# Minibinder mutations against a Phycisphaerales helix-turn-helix regulator

The binder covers a surface of aromatic rings and positive charges, spread over the helices, strands and loops of a helix-turn-helix transcriptional regulator from Phycisphaerales. All structures and binding effects here are computed, not measured in a laboratory.

Target sequence: MLTGSESAELVVLSLLSEGASYGYQLTKDAAARSEGHLRLTPGVLYPLLRQLENEGLITSSWDAVRAEDADDAGEGRKRKWYRLSPKGKRRLGQRVEAYESLRRVIDAFVGVRPREEGTR

Starting binder, 65 residues: SKKKFKKILKVAKKLKKKARKQGNNELADMVSDLTDDAFDALEDENDELFDEIYDLIMDFYDDSQ

Here is the predicted structure of the unmutated complex.
């Protein structure tokens, strides 16, 4: 299995490959997608987002959550939106390949066969 | 949780002010982002996530003392 930080990186980059997002949305999506088994706690997520941005793997901008933005909460409440950069897309591909290679190695020891029934 | 959120607002204001004075705009931005996420968690009645955010903000505050 990937390390905890590599697993969290893979999850965040993967979610961002599906569209721009912000911290709360990423937390909810990770929990929903994993059926509660993976929790991106705030203490893990926010330092990770900062690290990924510093490495150029994601970019951010301050933008409103809704179109008028401005006013659901009585003003232009803004969120920090994150987006996958081109470098981030390449890193995601590398992490996916590494995960698949590791899965194949582990399967050889634990006797689990890949799912090959036409899903490829 | 409304009472805790008012505490978050007070503490976050102090943290952001201190962080920006020290040139730590990354921390100030993170605290703003966390405060917004706490509001969303409160609206969604996601008590677990709200409390985790509360604790993280308070940890930042305690570390800044």
């Amino acid at each position: 299995m990937l390390t905890g930080s590599e697993s969290a990186e893979l999850v965040v980059l993967s979610l961002l490959s599906e569209g721009a997002s912000y911290g709360y949305q990423l937390t909810k999506d990770a929990a929903a997608r994993s059926e509660g088994h993976l929790r991106l706690t705030p203490g893990v997520l926010y330092p990770l987002l900062r690290q990924l941005e510093n490495e150029g793997l994601i970019t951010s901008s301050w933008d409103a959550v809704r179109a008028e933005d401005a006013d659901d909460a009585g003003e232009g409440r803004k969120r920090k939106w994150y987006r996958l950069s081109p470098k981030g897309k390449r890193r995601l591909g590398q992490r996916v390949e590494a995960y698949e290679s590791l899965r194949r190695v582990i399967d050889a020891f634990v006797g689990v066969r890949p799912r090959e029934e036409g899903t490829r | 949780s409304k009472k805790k959120f008012k505490k978050i607002l007070k503490v976050a204001k102090k943290l952001k002010k201190k962080a920006r004075k020290q040139g730590n705009n990354e921390l100030a931005d993170m605290v703003s982002d966390l405060t917004d996420d706490a509001f969303d968690a409160l609206e969604d009645e996601n008590d677990e996530l709200f409390d985790e955010i509360y604790d993280l903000i308070m940890d930042f505050y305690d570390d800044s003392q």

The target's helices present Y24, K28, P42, Y46 and R50, its strands W62, K80 and Y82, and its loops R39 and R79. The binder meets them mainly with its second and third helices. Each trial mutates the reference, the best design so far, and is compared with it.

## Trial 1: E26->D and F39->A

Per the model, E26->D with F39->A probably leaves recognition of the target intact. In the reference, binder E26 forms a salt bridge with target R50, and binder F39 rests against target R77. Both helix 2 side chains get shorter, but the variant's placement is uncertain, so this is only weak evidence that their contacts are dispensable. The reference stays.

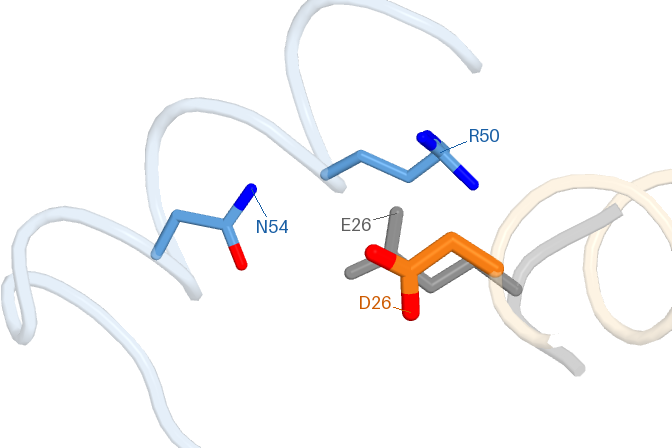
E26->D near target R50 and N54, with the old side chain gray, the new one orange and target residues blue. The close-ups each come from a single predicted structure, whose polar contacts are dashed; the text follows the consensus of the predictions, so the two can differ.

## Trial 2: D40->A and A41->K

With D40->A and A41->K in helix 2, predicted affinity falls. Binder D40 lies against target Y24 and pairs with target R79, while binder A41 grazes Y24. Removing an acid and adding a lysine plausibly suits this basic patch poorly, but the variant has no reliable pose and neither mutation is tested alone. Both are dropped.

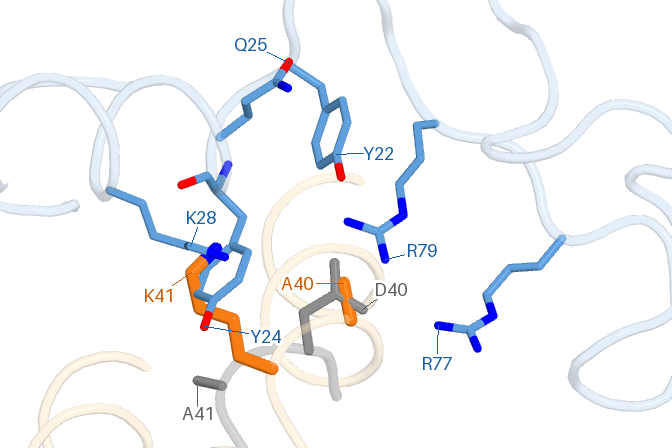
D40->A and A41->K, laid onto the earlier design's pose, near target Y24, K28 and R79.

## Trial 3: D37->E and D44->A

The affinity of the variant with D37->E and D44->A probably sinks below the reference. On helix 2, binder D37 hydrogen-bonds to the target's Y24 backbone and Y46, and pairs with its R79. Binder D44 hydrogen-bonds to target Y24 and pairs with target K28. Lengthening one acid and removing the other may disturb this network, though the new contacts cannot be established. Neither is kept.

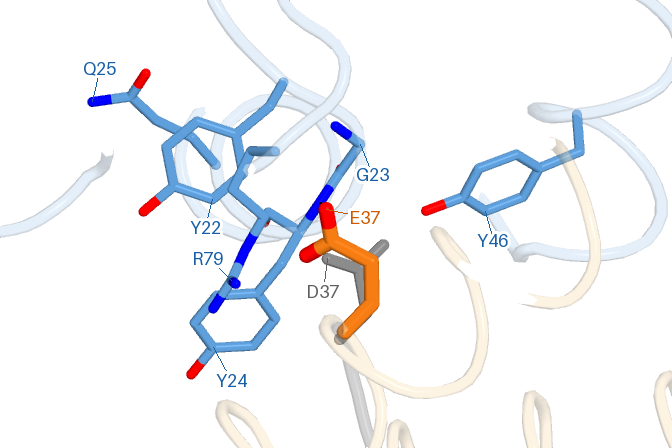
D37->E among target Y24, Y46 and R79.

## Trial 4: N46->W

Introduced into the binder, N46->W gives a lower predicted affinity. Binder N46, in the loop between helices 2 and 3, only brushes target Y24. Tryptophan may be too bulky here, but without a dependable pose that remains a guess. Asparagine stays.

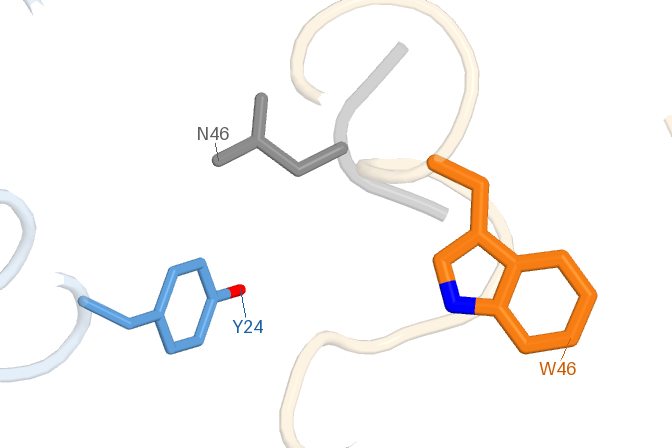
N46->W, laid onto the earlier design's pose, beside target Y24.

## Trial 5: D44->L

The computed affinity of the D44->L variant, set against the reference, comes out behind. The model cannot place it securely, but leucine can reproduce neither the hydrogen bond to target Y24 nor the salt bridge to target K28. Together with trial 3, this suggests that the position needs polar chemistry. D44 is retained.

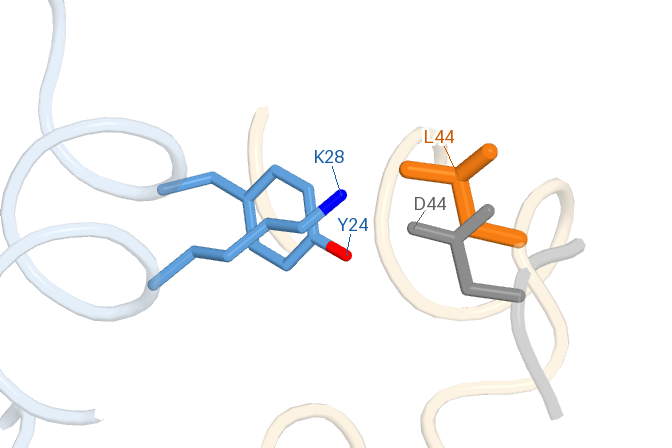
D44->L beside target Y24 and K28.

## Trial 6: D37->I

Per the model, D37->I probably impairs recognition of the target. The pose is again unresolved. An isoleucine side chain cannot hydrogen-bond to target Y24 or Y46, or pair with target R79. Since the variant carrying glutamate also lost ground, both the charge and the short reach of aspartate may matter. D37 stays.

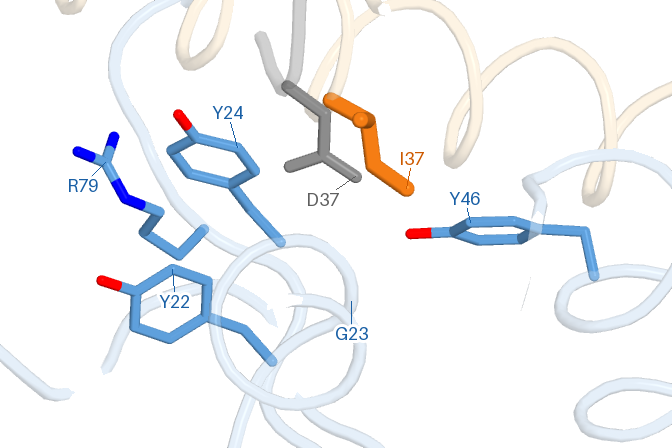
D37->I among target Y24, Y46 and R79.

## Trial 7: K18->I and M30->L

With K18->I and M30->L, predicted affinity holds steady. Binder position 18, in helix 1, makes no lasting target contact either way. In helix 2, leucine keeps methionine's contact with target Y46 but not with R50. Elsewhere, binder D36 gains a salt bridge to target R77, while binder F39 leaves R77 and binder L56 leaves target G43. These shifts may cancel, and the reference is unchanged.

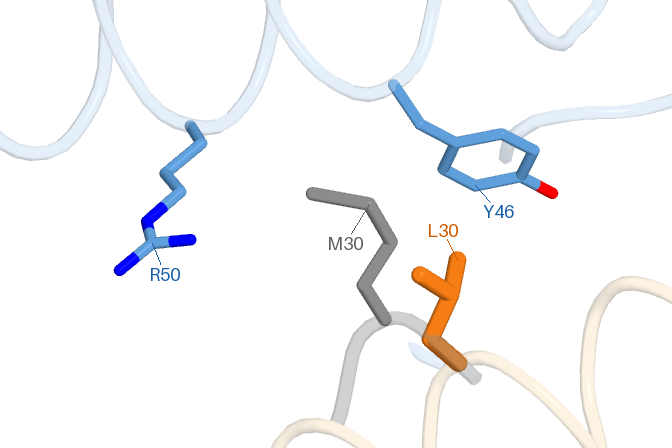
M30->L beside target Y46 and R50.

## Trial 8: D29->E

The D29->E variant's affinity probably stays level with the reference. Binder D29, in helix 2, rests on target W62. The longer glutamate keeps that contact, adds a hydrogen bond to W62 and reaches target K80 for a salt bridge. The extra bonds bring no evident gain, perhaps because they compete with water, and the mutation is not adopted.

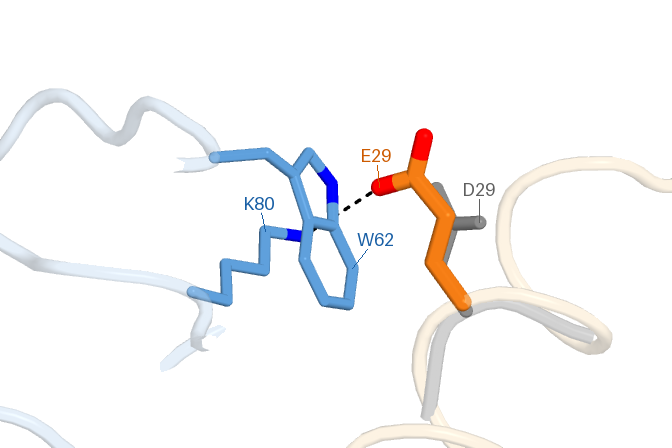
D29->E beside target W62 and K80.

## Trial 9: E26->S

Introduced into the binder, E26->S conserves predicted affinity. Serine replaces the packing and salt bridge against target R50 with a hydrogen bond. As in trial 1, a shorter side chain is tolerated, suggesting that this ion pair contributes little. The reference keeps E26.

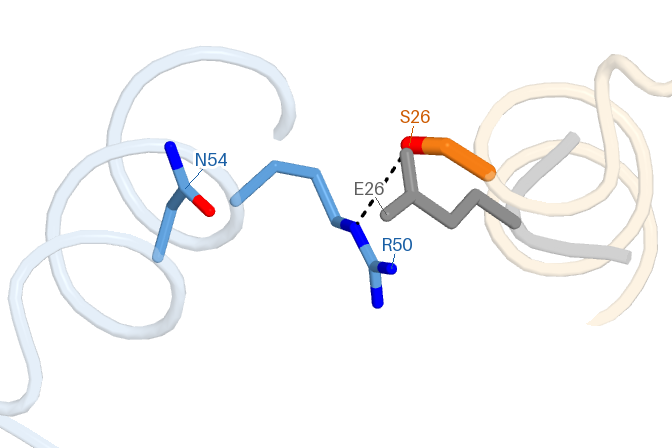
E26->S near target R50 and N54.

## Trial 10: E52->N

The modelled affinity of the E52->N variant comes out behind the reference. Binder E52, in helix 3, pairs with target R39 and touches target P42. Asparagine is shorter and neutral, so loss of the salt bridge is a likely cause, though the variant's position on the target is unclear. It is set aside.

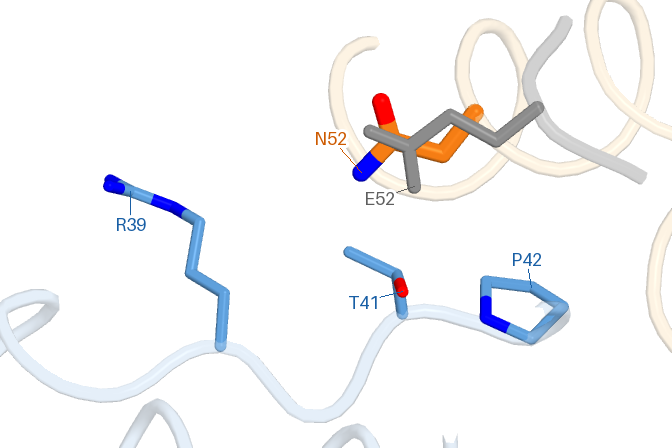
E52->N near target R39, T41 and P42.

## Trial 11: M30->T

Per the model, M30->T probably leaves recognition of the target intact. Like leucine, threonine stays against target Y46 and gives up target R50, so methionine's reach appears unnecessary. With nothing gained, the reference stands.

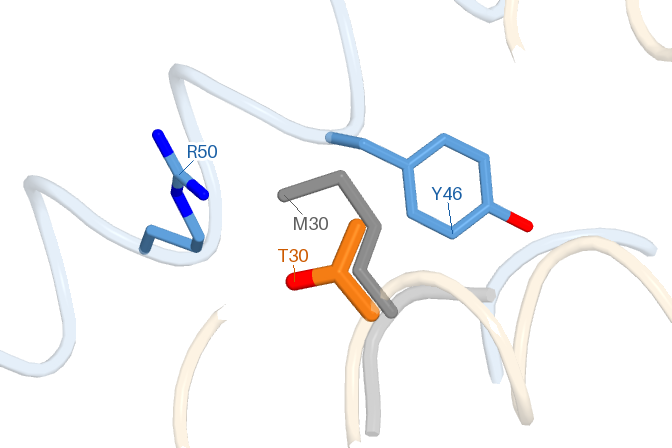
M30->T beside target Y46 and R50.

## Trial 12: N46->D

With N46->D in the binder's loop, predicted affinity rises. Asparagine skims target Y24, and aspartate lightly touches both Y24 and K28, while binder E52 loses its contact with target P42. Such faint contacts explain little, but a negative charge near K28 plausibly helps, and aspartate adds it without tryptophan's bulk. This variant becomes the reference.

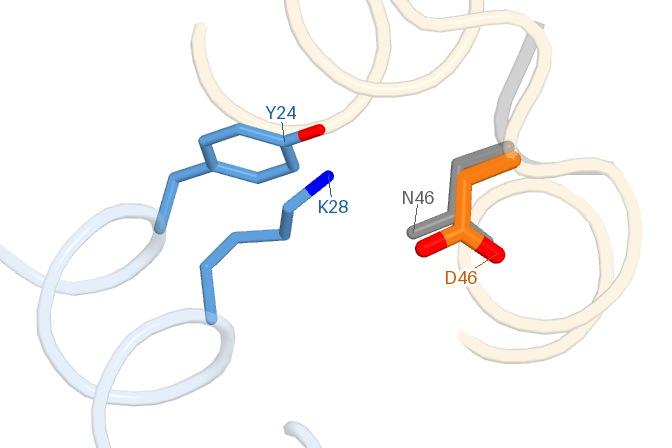
N46->D near target Y24 and K28.

## Trial 13: L34->M and L56->S

The affinity of the variant with L34->M and L56->S probably sinks below the reference. In helix 2, methionine sits on target Y46 as leucine did. In helix 3, serine scarcely reaches target P42 and G43, which binder L56 covered. That lost nonpolar contact is the likelier cause, but the mutations are not separated. Both are dropped.

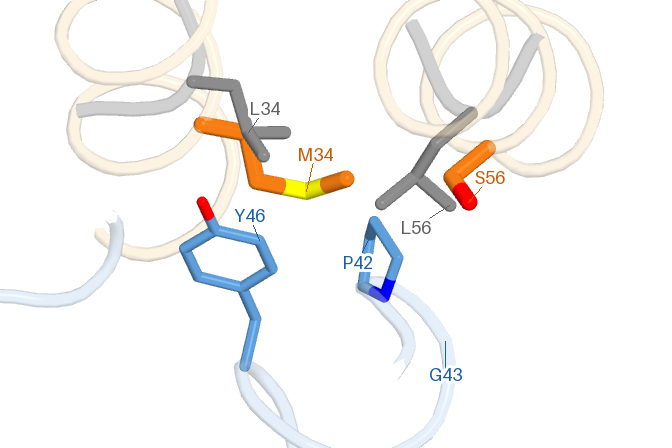
L56->S and L34->M near target P42, G43 and Y46.

## Trial 14: L49->W

Introduced into the binder, L49->W compromises predicted affinity. Binder L49, in helix 3, nestles against target Y24, T27 and P42. Tryptophan keeps these and adds target L40 and T41. Binder D46 also engages Y24 more closely and binder E48 packs against target R39, but binder D29 leaves target W62. The large ring may shift the whole binder, so that broader local contact gives a poorer overall fit. L49 stays.

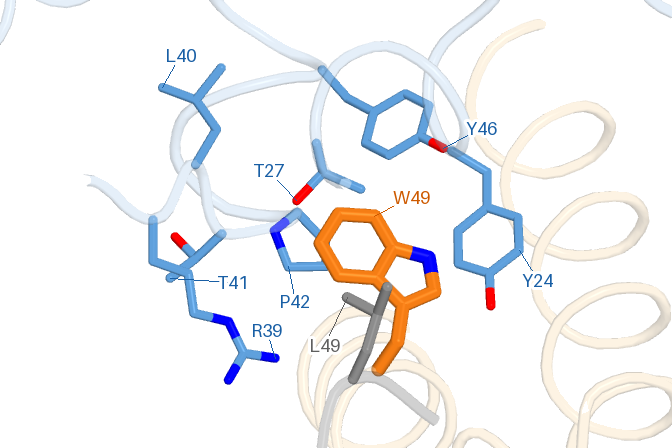
L49->W among target Y24, T27, L40, T41 and P42.

## Trial 15: L34->P and F39->W

The computed affinity of the variant with L34->P and F39->W comes out even with the reference. Proline remains against target Y46, and tryptophan lies on target R77, which phenylalanine only grazes in this reference. Binder S32, D33 and D37 gain contacts with target W62, Y82 and G23 respectively, while binder L56 loses target G43. Proline usually strains a helix, which could offset any gains. Neither mutation is carried forward.

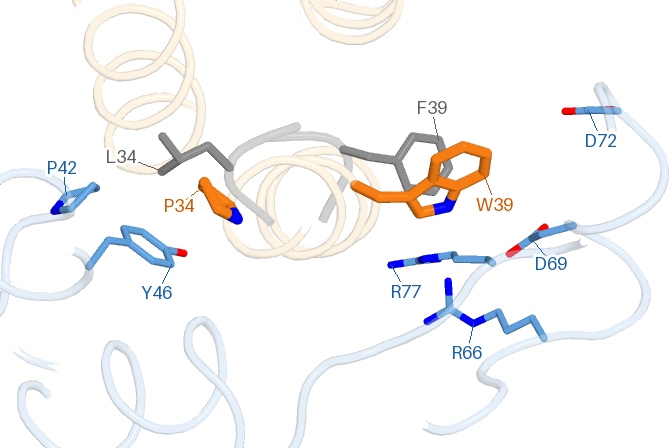
F39->W and L34->P, with target residues including Y46 and R77.

## Trial 16: E52->S

Per the model, E52->S probably impairs recognition of the target. Serine touches target P42 but forfeits the salt bridge to target R39. Both neutral, shorter replacements fare worse, which points to a need for a long acidic side chain. E52 is kept.

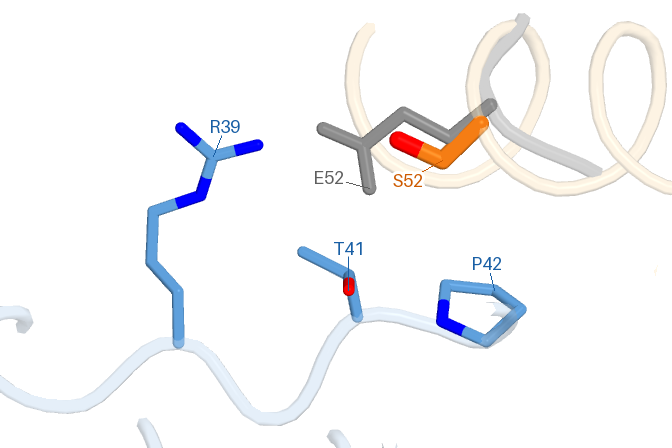
E52->S near target R39, T41 and P42.

## Trial 17: D33->Q

With D33->Q in helix 2, predicted affinity rises sharply. Aspartate lies against target Y46 and K80. Glutamine keeps both, extends to target W62 and hydrogen-bonds to target Y82. Binder D29 gains a salt bridge to K80, while binder D36 and L56 lose contact with target R79 and G43 respectively. A longer, neutral amide probably suits this aromatic cluster because it can hydrogen-bond without burying a charge. This variant becomes the reference.

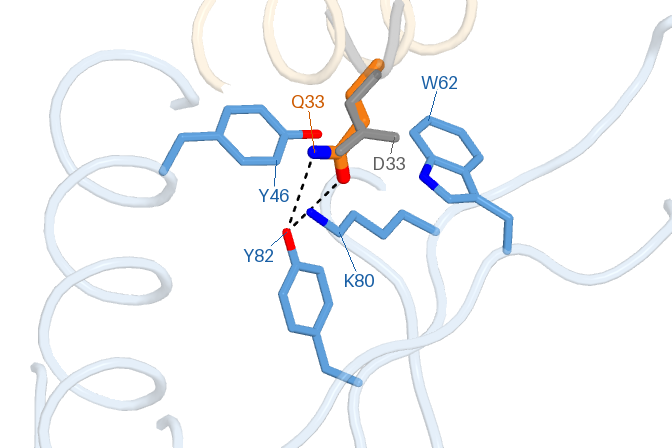
D33->Q among target Y46, W62, K80 and Y82.

## Trial 18: D51->N

The D51->N variant's affinity probably stays level with the reference. Neither side chain at this helix 3 position makes sustained contact with the target, which fits the result. A backbone hydrogen bond between binder D40 and target Y24 disappears without evident cost. The mutation is not kept.

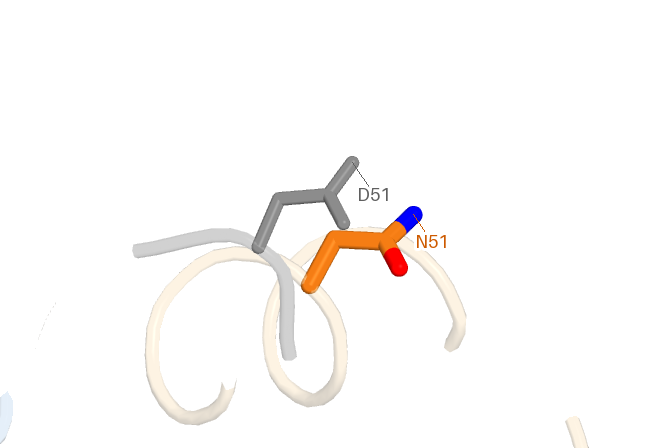
D51->N, with no target residue close enough to be drawn.

## Trial 19: M30->L and D36->N

Introduced together into helix 2, M30->L and D36->N improve predicted affinity. Leucine rests on target Y46 as methionine did. Binder D36 only brushes target K78 and R79, whereas asparagine settles against target G76 and hydrogen-bonds to the K78 backbone, where its amide can act as a donor. Earlier changes at position 30 made little difference, so N36 is the likelier contributor, but it is never tested alone. Both are carried forward.

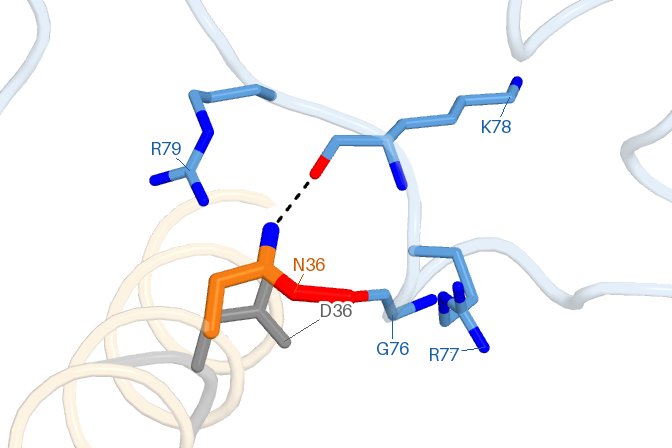
D36->N beside target G76, R77, K78 and R79.

## The resulting design

The best design carries M30->L, D33->Q, D36->N and N46->D. Its predicted affinity is far above the starting binder's, and its interface is modelled with confidence.

Final sequence: SKKKFKKILKVAKKLKKKARKQGNNELADLVSQLTNDAFDALEDEDDELFDEIYDLIMDFYDDSQ

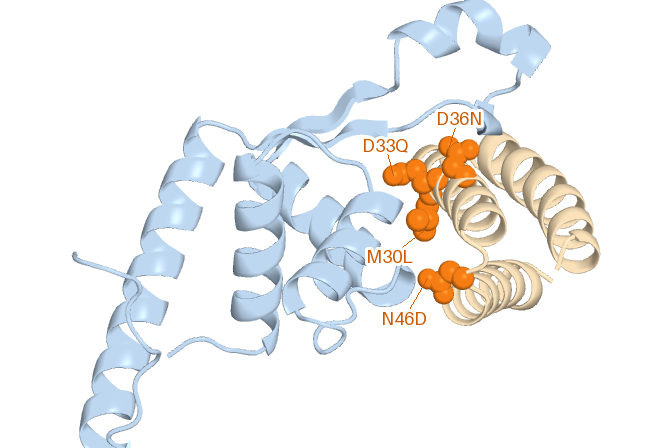
The whole final complex, with the target pale blue, the binder pale orange and side chains that differ from the start as orange spheres.

## What this target wants

The predictions favor acids along the basic patch around target Y24. In the final model, binder D37, D40 and D44 all lie against that ring, with D37 hydrogen-bonding to target Y46, D40 pairing with target R79 and D44 hydrogen-bonding to Y24. Binder D46 now forms a salt bridge with target K28, and binder E48 and E52 pair with target R39.

Toward the target's strands, the predictions favor neutral amides. Glutamine at binder position 33, among target Y46, W62, K80 and Y82, gives the largest gain. Asparagine at 36, against the target's K78 backbone, is less firmly supported. Medium-sized nonpolar side chains complete the interface, with binder L30 and L34 on target Y46 and binder L49, I53 and L56 around target P42. Binder positions 26, 29, 30, 39 and 51 appear tolerant of the changes tried.

The predictions disfavor nonpolar replacements at binder positions 37 and 44, short neutral residues at 52 and tryptophan at 46 or 49. Paired mutations also caution, less directly, against removing the acid at 40, adding lysine at 41 or shrinking L56 to serine.